# Fitting a minibinder to a DUF86 protein

How can a small protein cover a hydrophobic patch that is surrounded by charge? The site on this DUF86 domain-containing protein, from the Parcubacteria group, posed that problem. Its mostly helical surface set isoleucines, a proline and aromatic rings among lysines, an arginine and several acids, so a binder had to bury nonpolar surface while leaving polar groups with water or a partner.

A script chose mutations for a 78-residue minibinder and applied each set to the working design, the best one so far. All structures and effects on binding were computed, and none was tested by experiment.

Target sequence: MSFEKLFVLKKLNQLQDYIDELKDLLDKNSNKAILSNSGKMHIAERLLQLISDIMVDINQHFIKELNLKMVEDFQSTFYTLGDNNILQKKFAIKIAPVVGIRNRLVHRYEELDKKIFVEKLRDNYKDFYKYIKLINKYIKK

Starting binder: MSEEEKEEERRREKVREILEDPDKRKAAIRFLKEQGFSPGTREEAEDSLLFWFTLNEGNPKAQKYFAEYIEEVIAEDQ

Folding the sequences together gives this model.
Amino acid sequence: MSFEKLFVLKKLNQLQDYIDELKDLLDKNSNKAILSNSGKMHIAERLLQLISDIMVDINQHFIKELNLKMVEDFQSTFYTLGDNNILQKKFAIKIAPVVGIRNRLVHRYEELDKKIFVEKLRDNYKDFYKYIKLINKYIKK
Amino acid sequence: MSEEEKEEERRREKVREILEDPDKRKAAIRFLKEQGFSPGTREEAEDSLLFWFTLNEGNPKAQKYFAEYIEEVIAEDQ
């Protein structure tokens, strides 16, 4: 296994751990419990930021290692992986916005926005496990 | 009104225009479900689509994908 594959595998293990923490938070708390508790809301936001950062790190690693088209923003790293069949294109479009979600909503973090955020997170956190699966599948071949 | 408030109003107006057209509304709701939203009412669809456009502000590739998706779905239903 090359040094570059070991970097990816280490990042995937860290990613798994944070997703497991997010899943535990969601399993133990209703959406109302998270929305009514600023501490739990902050934990969910922090976990999402950590998950997003690791995914971008992995994306940027592939772009550099495979000499893919350089991009200026973190969301576009997902599109580049989709364009090169490392991720499915539809999946890349779906998951890319996660990278900026906290920063996009920080100034307009209304009760409705928080509700949609928590609902979307609960309904879609399994996409982060799918990301791990797709990356693992790619590096195995 | 601040520049941020003006931009939010423009996005809200754009979303309402999309959802006023029955063919575009149907396609947009299908798109939202594929993007991980679960709108059960027209009001929820408006809120979800506004949220999506806010997340993808400044991302012309995502917005082009949305526009092409809407046109493709409408063409398929014809």

## Round 1: Phe37Tyr and Asp47Glu

The binder's Phe37, in a loop, rested against target Ile116 and Lys120, while Asp47 in helix 3 touched target Leu112. The double mutant ranked lower and was dropped. It could not be placed reliably on the target, leaving the cause unclear.

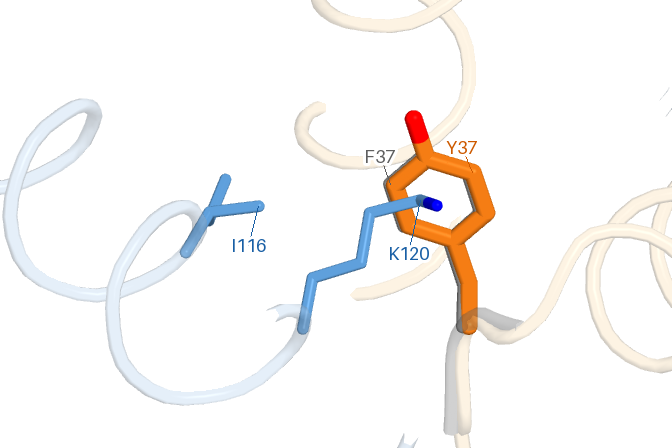
Phe37Tyr overlaid on the earlier design's pose, with the old side chain gray, the new one orange and target Ile116 and Lys120 blue. Dashes in these pictures mark polar contacts in a single prediction; the text goes by what most predictions agree on, which may be fewer bonds.

## Round 2: Gln35Asn and Asp47Val

Gln35, in helix 2, made a backbone hydrogen bond to target Lys120, and Asp47 lay against target Leu112. Replacing both was expected to reduce affinity sharply, and no dependable pose emerged. Asparagine and valine are both modest helix formers, which may have contributed.

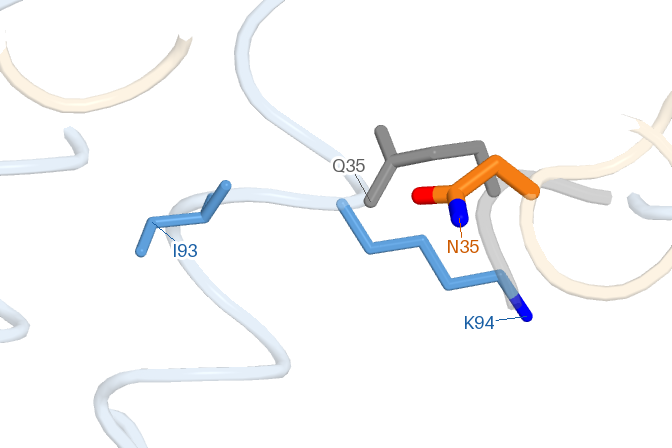
Gln35Asn beside target Ile93 and Lys94.

## Round 3: Glu8Tyr and Glu57Gly

Glu8 in helix 1 only grazed target Arg108, and the loop residue Glu57 had no lasting contact. This pair ranked higher and became the working design.

Tyr8 brushed target Arg104, Glu110 and Asp113, while Gly57 had no steady partner. Binder Asn56 now met target Pro97, and Asn59 traded hydrogen bonds with target Gln75 and Tyr79 for one with Asp73. Glycine may have let the loop resettle, though neither mutation was tried alone.

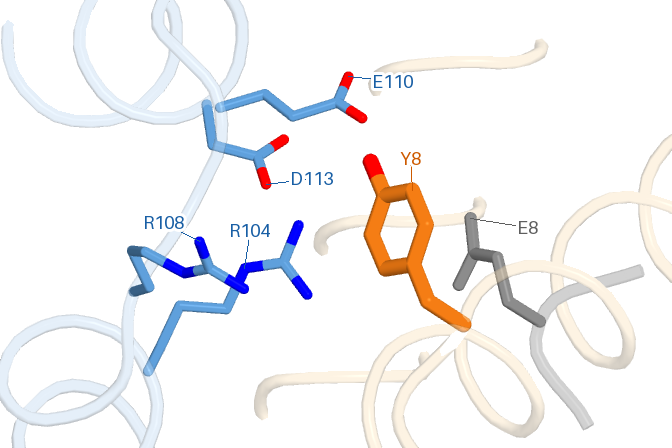
Glu8Tyr with target Arg104, Arg108, Glu110 and Asp113.

## Round 4: Glu34Lys

Glu34 in helix 2 formed a salt bridge with target Lys90. Reversing its charge was expected to reduce affinity, so glutamate stayed. The new pose was uncertain, but repulsion between the lysines was a plausible cause.

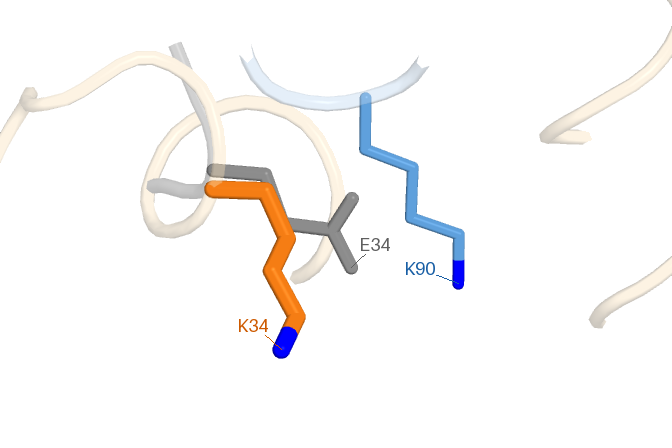
Glu34Lys next to target Lys90.

## Round 5: Gln35Trp

Gln35, hydrogen-bonded through the backbone to target Lys120, was now changed alone. The variant ranked far lower and had no convincing placement. Perhaps the bulky indole did not fit where helix 2 approached the target.

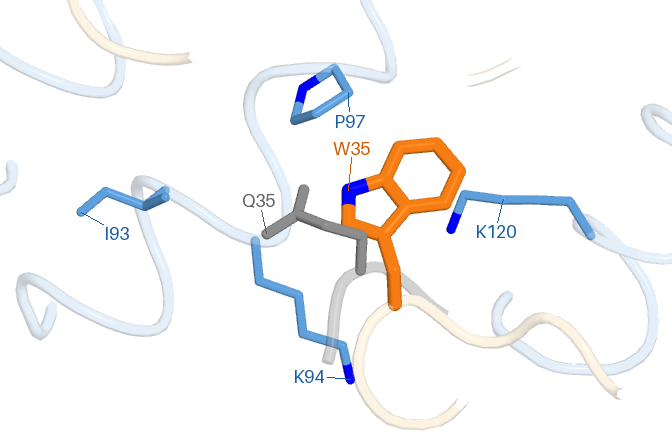
Gln35Trp among target Ile93, Lys94, Pro97 and Lys120.

## Round 6: Tyr8Leu

Tyr8 made glancing contact with target Arg104, Glu110 and Asp113. With leucine, the ranking was essentially unchanged, and tyrosine was retained. Leu8 found no steady partner, suggesting that the ring's light contacts had mattered little.

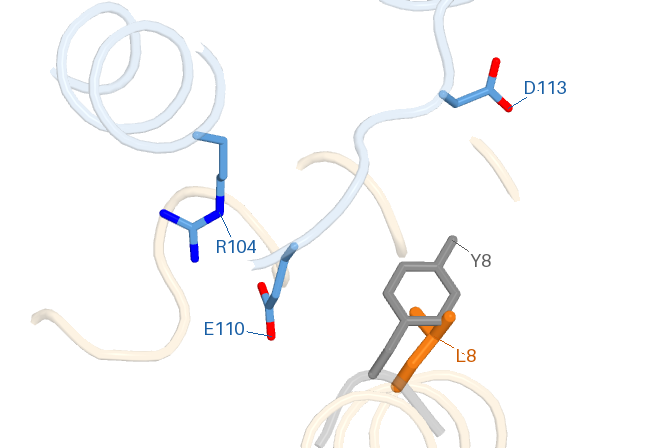
Tyr8Leu near target Arg104, Glu110 and Asp113.

## Round 7: Lys61Tyr

Lys61 in helix 4 lay against target Tyr79 and formed a salt bridge with Asp83. Tyrosine was expected to enhance affinity greatly, and it was carried forward.

Tyr61 packed against target Tyr79, Asp83, Lys89 and Ile93, and hydrogen-bonded to Asp83. Binder Asn59 also gained a hydrogen bond to target Ser76, and Tyr65 reached target Lys89. Tyrosine probably suited this mixed surface because its ring covered nonpolar atoms while its hydroxyl still gave the acid a partner.

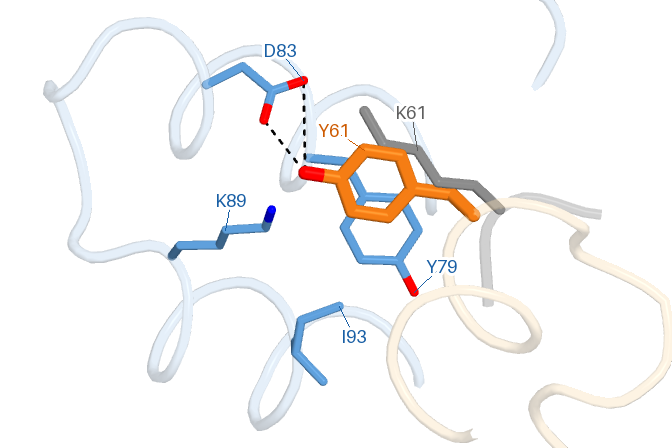
Lys61Tyr with target Tyr79, Asp83, Lys89 and Ile93.

## Round 8: Glu34Leu and Tyr65Phe

By now Glu34 only skimmed target Lys90 and Lys94, whereas Tyr65 in helix 4 leaned on target Lys89 and Ile93. The pair ranked far below the working design.

Leu34 grazed only target Lys94. Phe65 kept target Ile93, but both it and Tyr61 lost Lys89. Removing an acid and a hydroxyl may have made a poorer match for this lysine-rich edge, though their effects could not be separated.

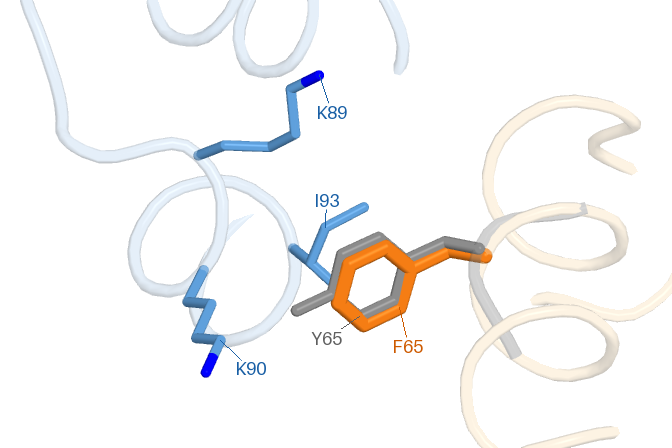
Tyr65Phe beside target Lys89, Lys90 and Ile93.

## Round 9: Asp47Phe and Leu55Asp

In helix 3, Asp47 touched target Leu112, while Leu55 covered target Pro97 and Ile101 and made a backbone hydrogen bond to Arg104. Predicted affinity stayed about level, and neither mutation was kept.

Phe47 met target Glu110 and Leu112, and Asp55 touched target Pro97 and Gly100 and formed a salt bridge with Arg104. Binder Glu44 also paired with target Lys115. These gains may have been offset by position 55 leaving target Ile101 and Tyr61 leaving target Lys89.

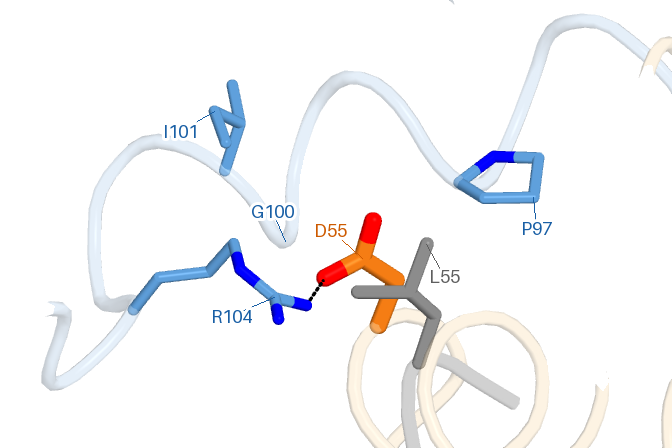
Leu55Asp with target Pro97, Gly100, Ile101 and Arg104.

## Round 10: Asp47Ser and Tyr61Trp

Asp47 sat against target Leu112, and Tyr61 spanned target Tyr79, Asp83, Lys89 and Ile93. The combination was expected to reduce affinity substantially. Ser47 preserved its contact, but Trp61 retained only target Tyr79. That loss, including the hydrogen bond to target Asp83, may have outweighed new salt bridges elsewhere.

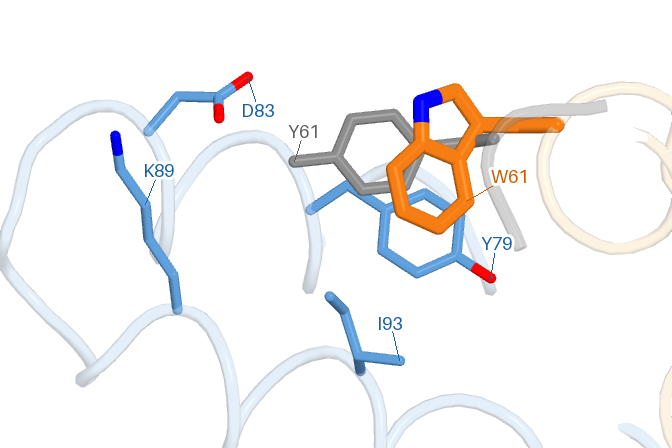
Tyr61Trp among target Tyr79, Asp83, Lys89 and Ile93.

## Round 11: Phe37Trp and Tyr65Arg

Phe37 contacted target Ile116 and Lys120, and Tyr65 contacted target Lys89 and Ile93. Changing both rings gave a design that ranked far lower, with no trustworthy pose. Crowding at position 37 or a positive charge near target Lys89 could have been responsible.

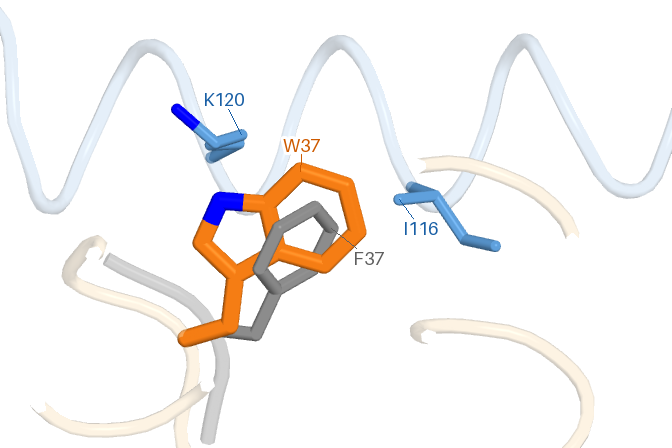
Phe37Trp overlaid on the earlier design's pose, beside target Ile116 and Lys120.

## Round 12: Phe51Ile

From helix 3, Phe51 reached target Leu105, Asp113, Ile116 and Phe117. Isoleucine ranked far lower. Of those partners it held only Ile116, suggesting that a shorter, branched side chain could not span the patch, despite being hydrophobic.

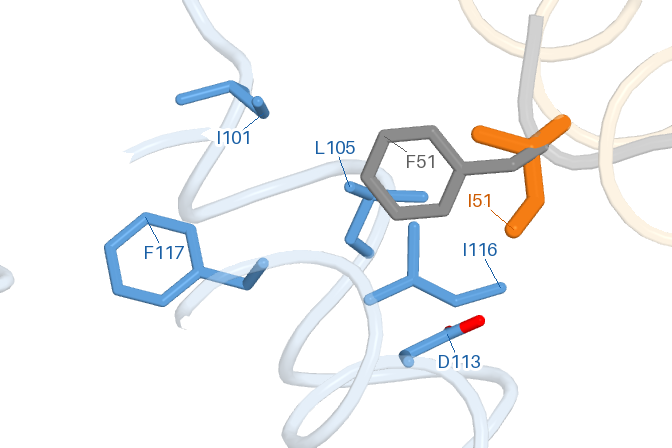
Phe51Ile with target Ile101, Leu105, Asp113, Ile116 and Phe117.

## Round 13: Glu9Met, Gln35Leu, Ser38Gly and Asp47Glu

Glu9 in helix 1 had no stable contact, and the loop residue Ser38 brushed target Asp123. Gln35 made its backbone hydrogen bond to target Lys120, and Asp47 touched target Leu112. Together, the mutations were expected to reduce affinity severely. With an unreliable pose and four changes, no single cause could be identified.

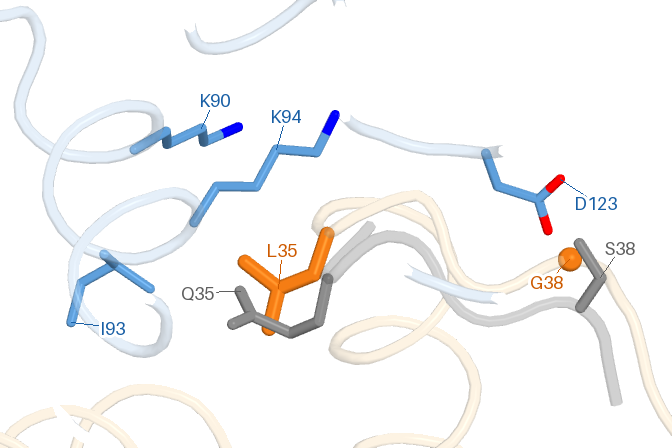
Gln35Leu and Ser38Gly with target Lys90, Ile93, Lys94 and Asp123.

## Round 14: Gly36Trp

Gly36, in the loop after helix 2, formed a backbone hydrogen bond to target Asn124. The tryptophan variant ranked far lower.

Trp36 kept that bond, added one to target Asp127, and packed against target Lys94, Val98, Lys120, Leu121, Asn124 and Phe128. However, binder Gln35, Asp47 and Tyr61 lost their respective links to target Lys120, Leu112 and Lys89. Making room for the ring probably strained the loop or shifted the binder.

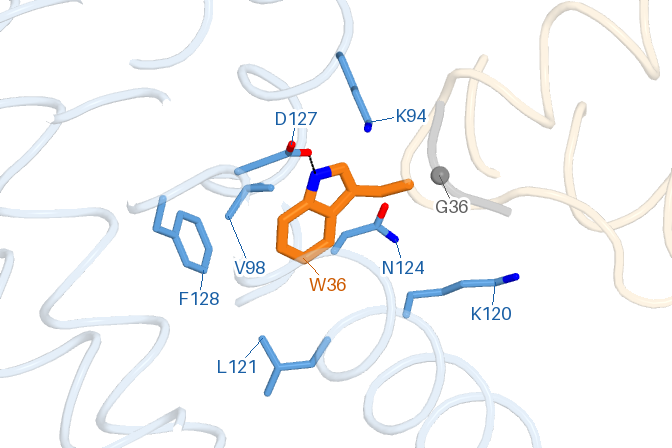
Gly36Trp amid target Lys94, Val98, Lys120, Leu121, Asn124, Asp127 and Phe128.

## Round 15: Tyr61Trp

Tyr61, which hydrogen-bonded to target Asp83 and also touched Tyr79, Lys89 and Ile93, was this time replaced alone. Tryptophan was expected to reduce affinity greatly. It reached target Tyr79 and Ile93 but neither charged residue, supporting the idea that tyrosine's shape and hydroxyl mattered more than ring size.

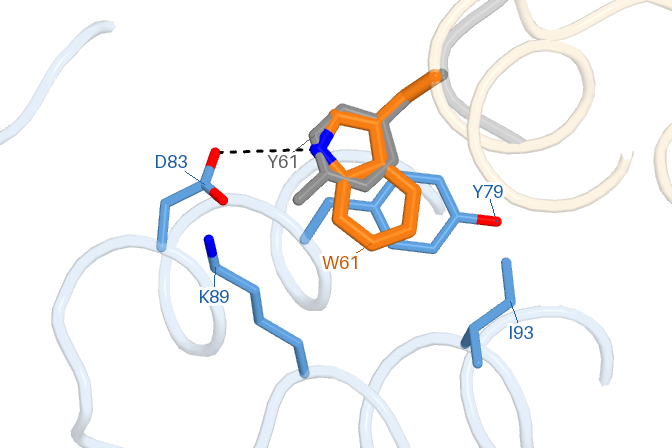
Tyr61Trp beside target Tyr79, Asp83, Lys89 and Ile93.

## Round 16: Phe37Tyr and Leu55Ala

Phe37 rested on target Ile116 and Lys120. Leu55 met target Pro97 and Ile101, with a backbone hydrogen bond to Arg104. The variant ranked higher, and both mutations entered the working design.

Tyr37 kept the same partners, and Ala55 gave up only target Pro97, so the contacts did not explain the gain. Phe37Tyr had ranked lower alongside Asp47Glu, a reminder that a pair's result cannot be assigned to either member.

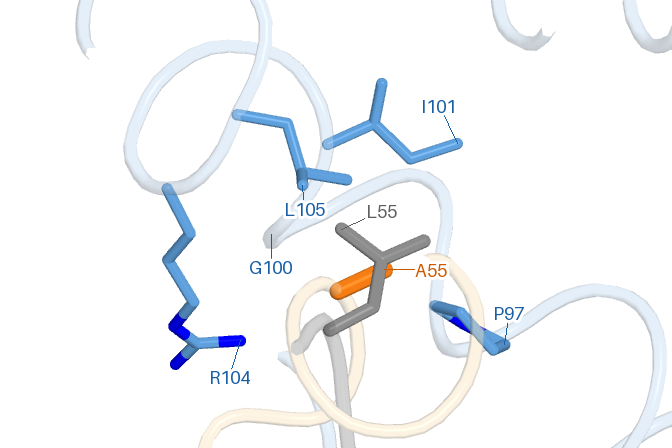
Leu55Ala with target Pro97, Gly100, Ile101, Arg104 and Leu105.

## Round 17: Ala55Arg and Tyr61Glu

Ala55 touched target Ile101 and made the backbone bond to Arg104, while Tyr61 occupied its site around target Asp83. The charged replacements ranked far lower, and their pose was unresolved. Arginine near target Arg104 and glutamate near target Asp83 could each have caused repulsion.

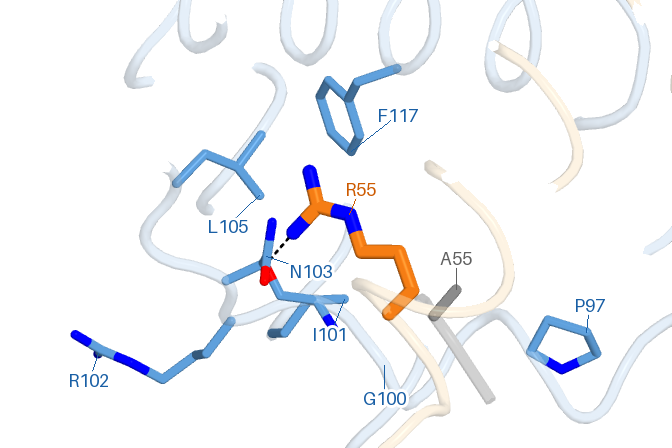
Ala55Arg with target Pro97, Gly100, Ile101, Arg102, Asn103, Leu105 and Phe117.

## Round 18: Tyr8Arg, Arg11Tyr, Asn59His and Asp77Asn

Tyr8 now lay against target Tyr109, and the loop residue Asn59 touched target Gln75 and hydrogen-bonded to Ser76. Arg11 in helix 1 and Asp77 in helix 4 had no regular partners. This set was expected to enhance affinity and was adopted.

His59 hydrogen-bonded to target Asp73 and Ser76 and packed against Gln75 and Tyr79. Arg8 merely grazed target Glu111, and Tyr11 and Asn77 made no steady contact. In helix 3, Phe51 exchanged target Leu105 for Leu112, while Asp47 lost its contact and Ala55 its backbone bond. Histidine's polar ring plausibly helped, but its contribution was not isolated.

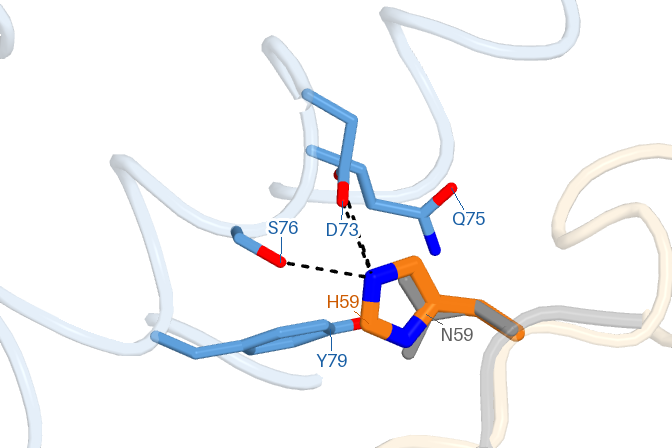
Asn59His among target Asp73, Gln75, Ser76 and Tyr79.

## What this target wanted from a binder

The design from round 18 was the best overall and ranked far higher than the start. It carried Glu8Arg, Arg11Tyr, Phe37Tyr, Leu55Ala, Glu57Gly, Asn59His, Lys61Tyr and Asp77Asn.

Final binder: MSEEEKERERYREKVREILEDPDKRKAAIRFLKEQGYSPGTREEAEDSLLFWFTANGGHPYAQKYFAEYIEEVIAENQ

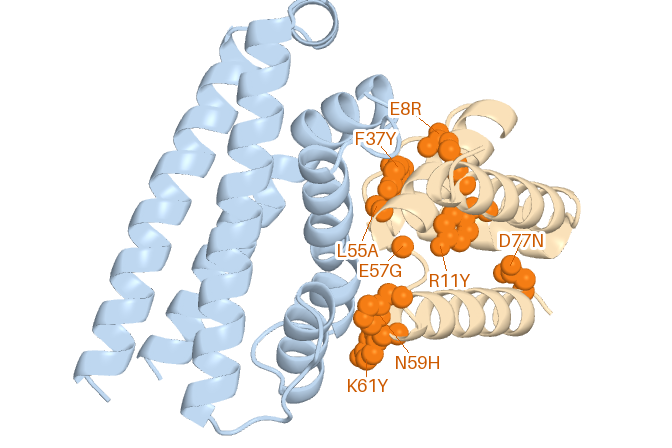
The final complex, with the target pale blue, the binder pale orange and side chains that differ from the start as orange spheres.

The predictions favored an interface carried by closely fitted aromatic rings. The clearest cases were tyrosine at binder position 61, combining packing with a hydrogen bond to target Asp83, and phenylalanine at 51, spanning the patch around target Ile116 and Phe117. Less direct evidence supported tyrosine at 65 against target Lys89 and Ile93, and tyrosine or phenylalanine at 37 against target Ile116 and Lys120.

Around those rings, the models favored Gln35 and Gly36, with their backbone hydrogen bonds to target Lys120 and Asn124, and glutamate over lysine at 34. A small alanine at 55 and a hydrogen-bonding histidine at 59 belonged to higher-ranking combinations, without separate evidence for either.

The predictions argued against tryptophan at 35, 36 or 61, against trading the ring at 51 for isoleucine, and against placing like charges beside target Lys90 and, more tentatively, Asp83 or Arg104. Extra contacts alone did not ensure a higher rank, especially when established ones were lost along the way.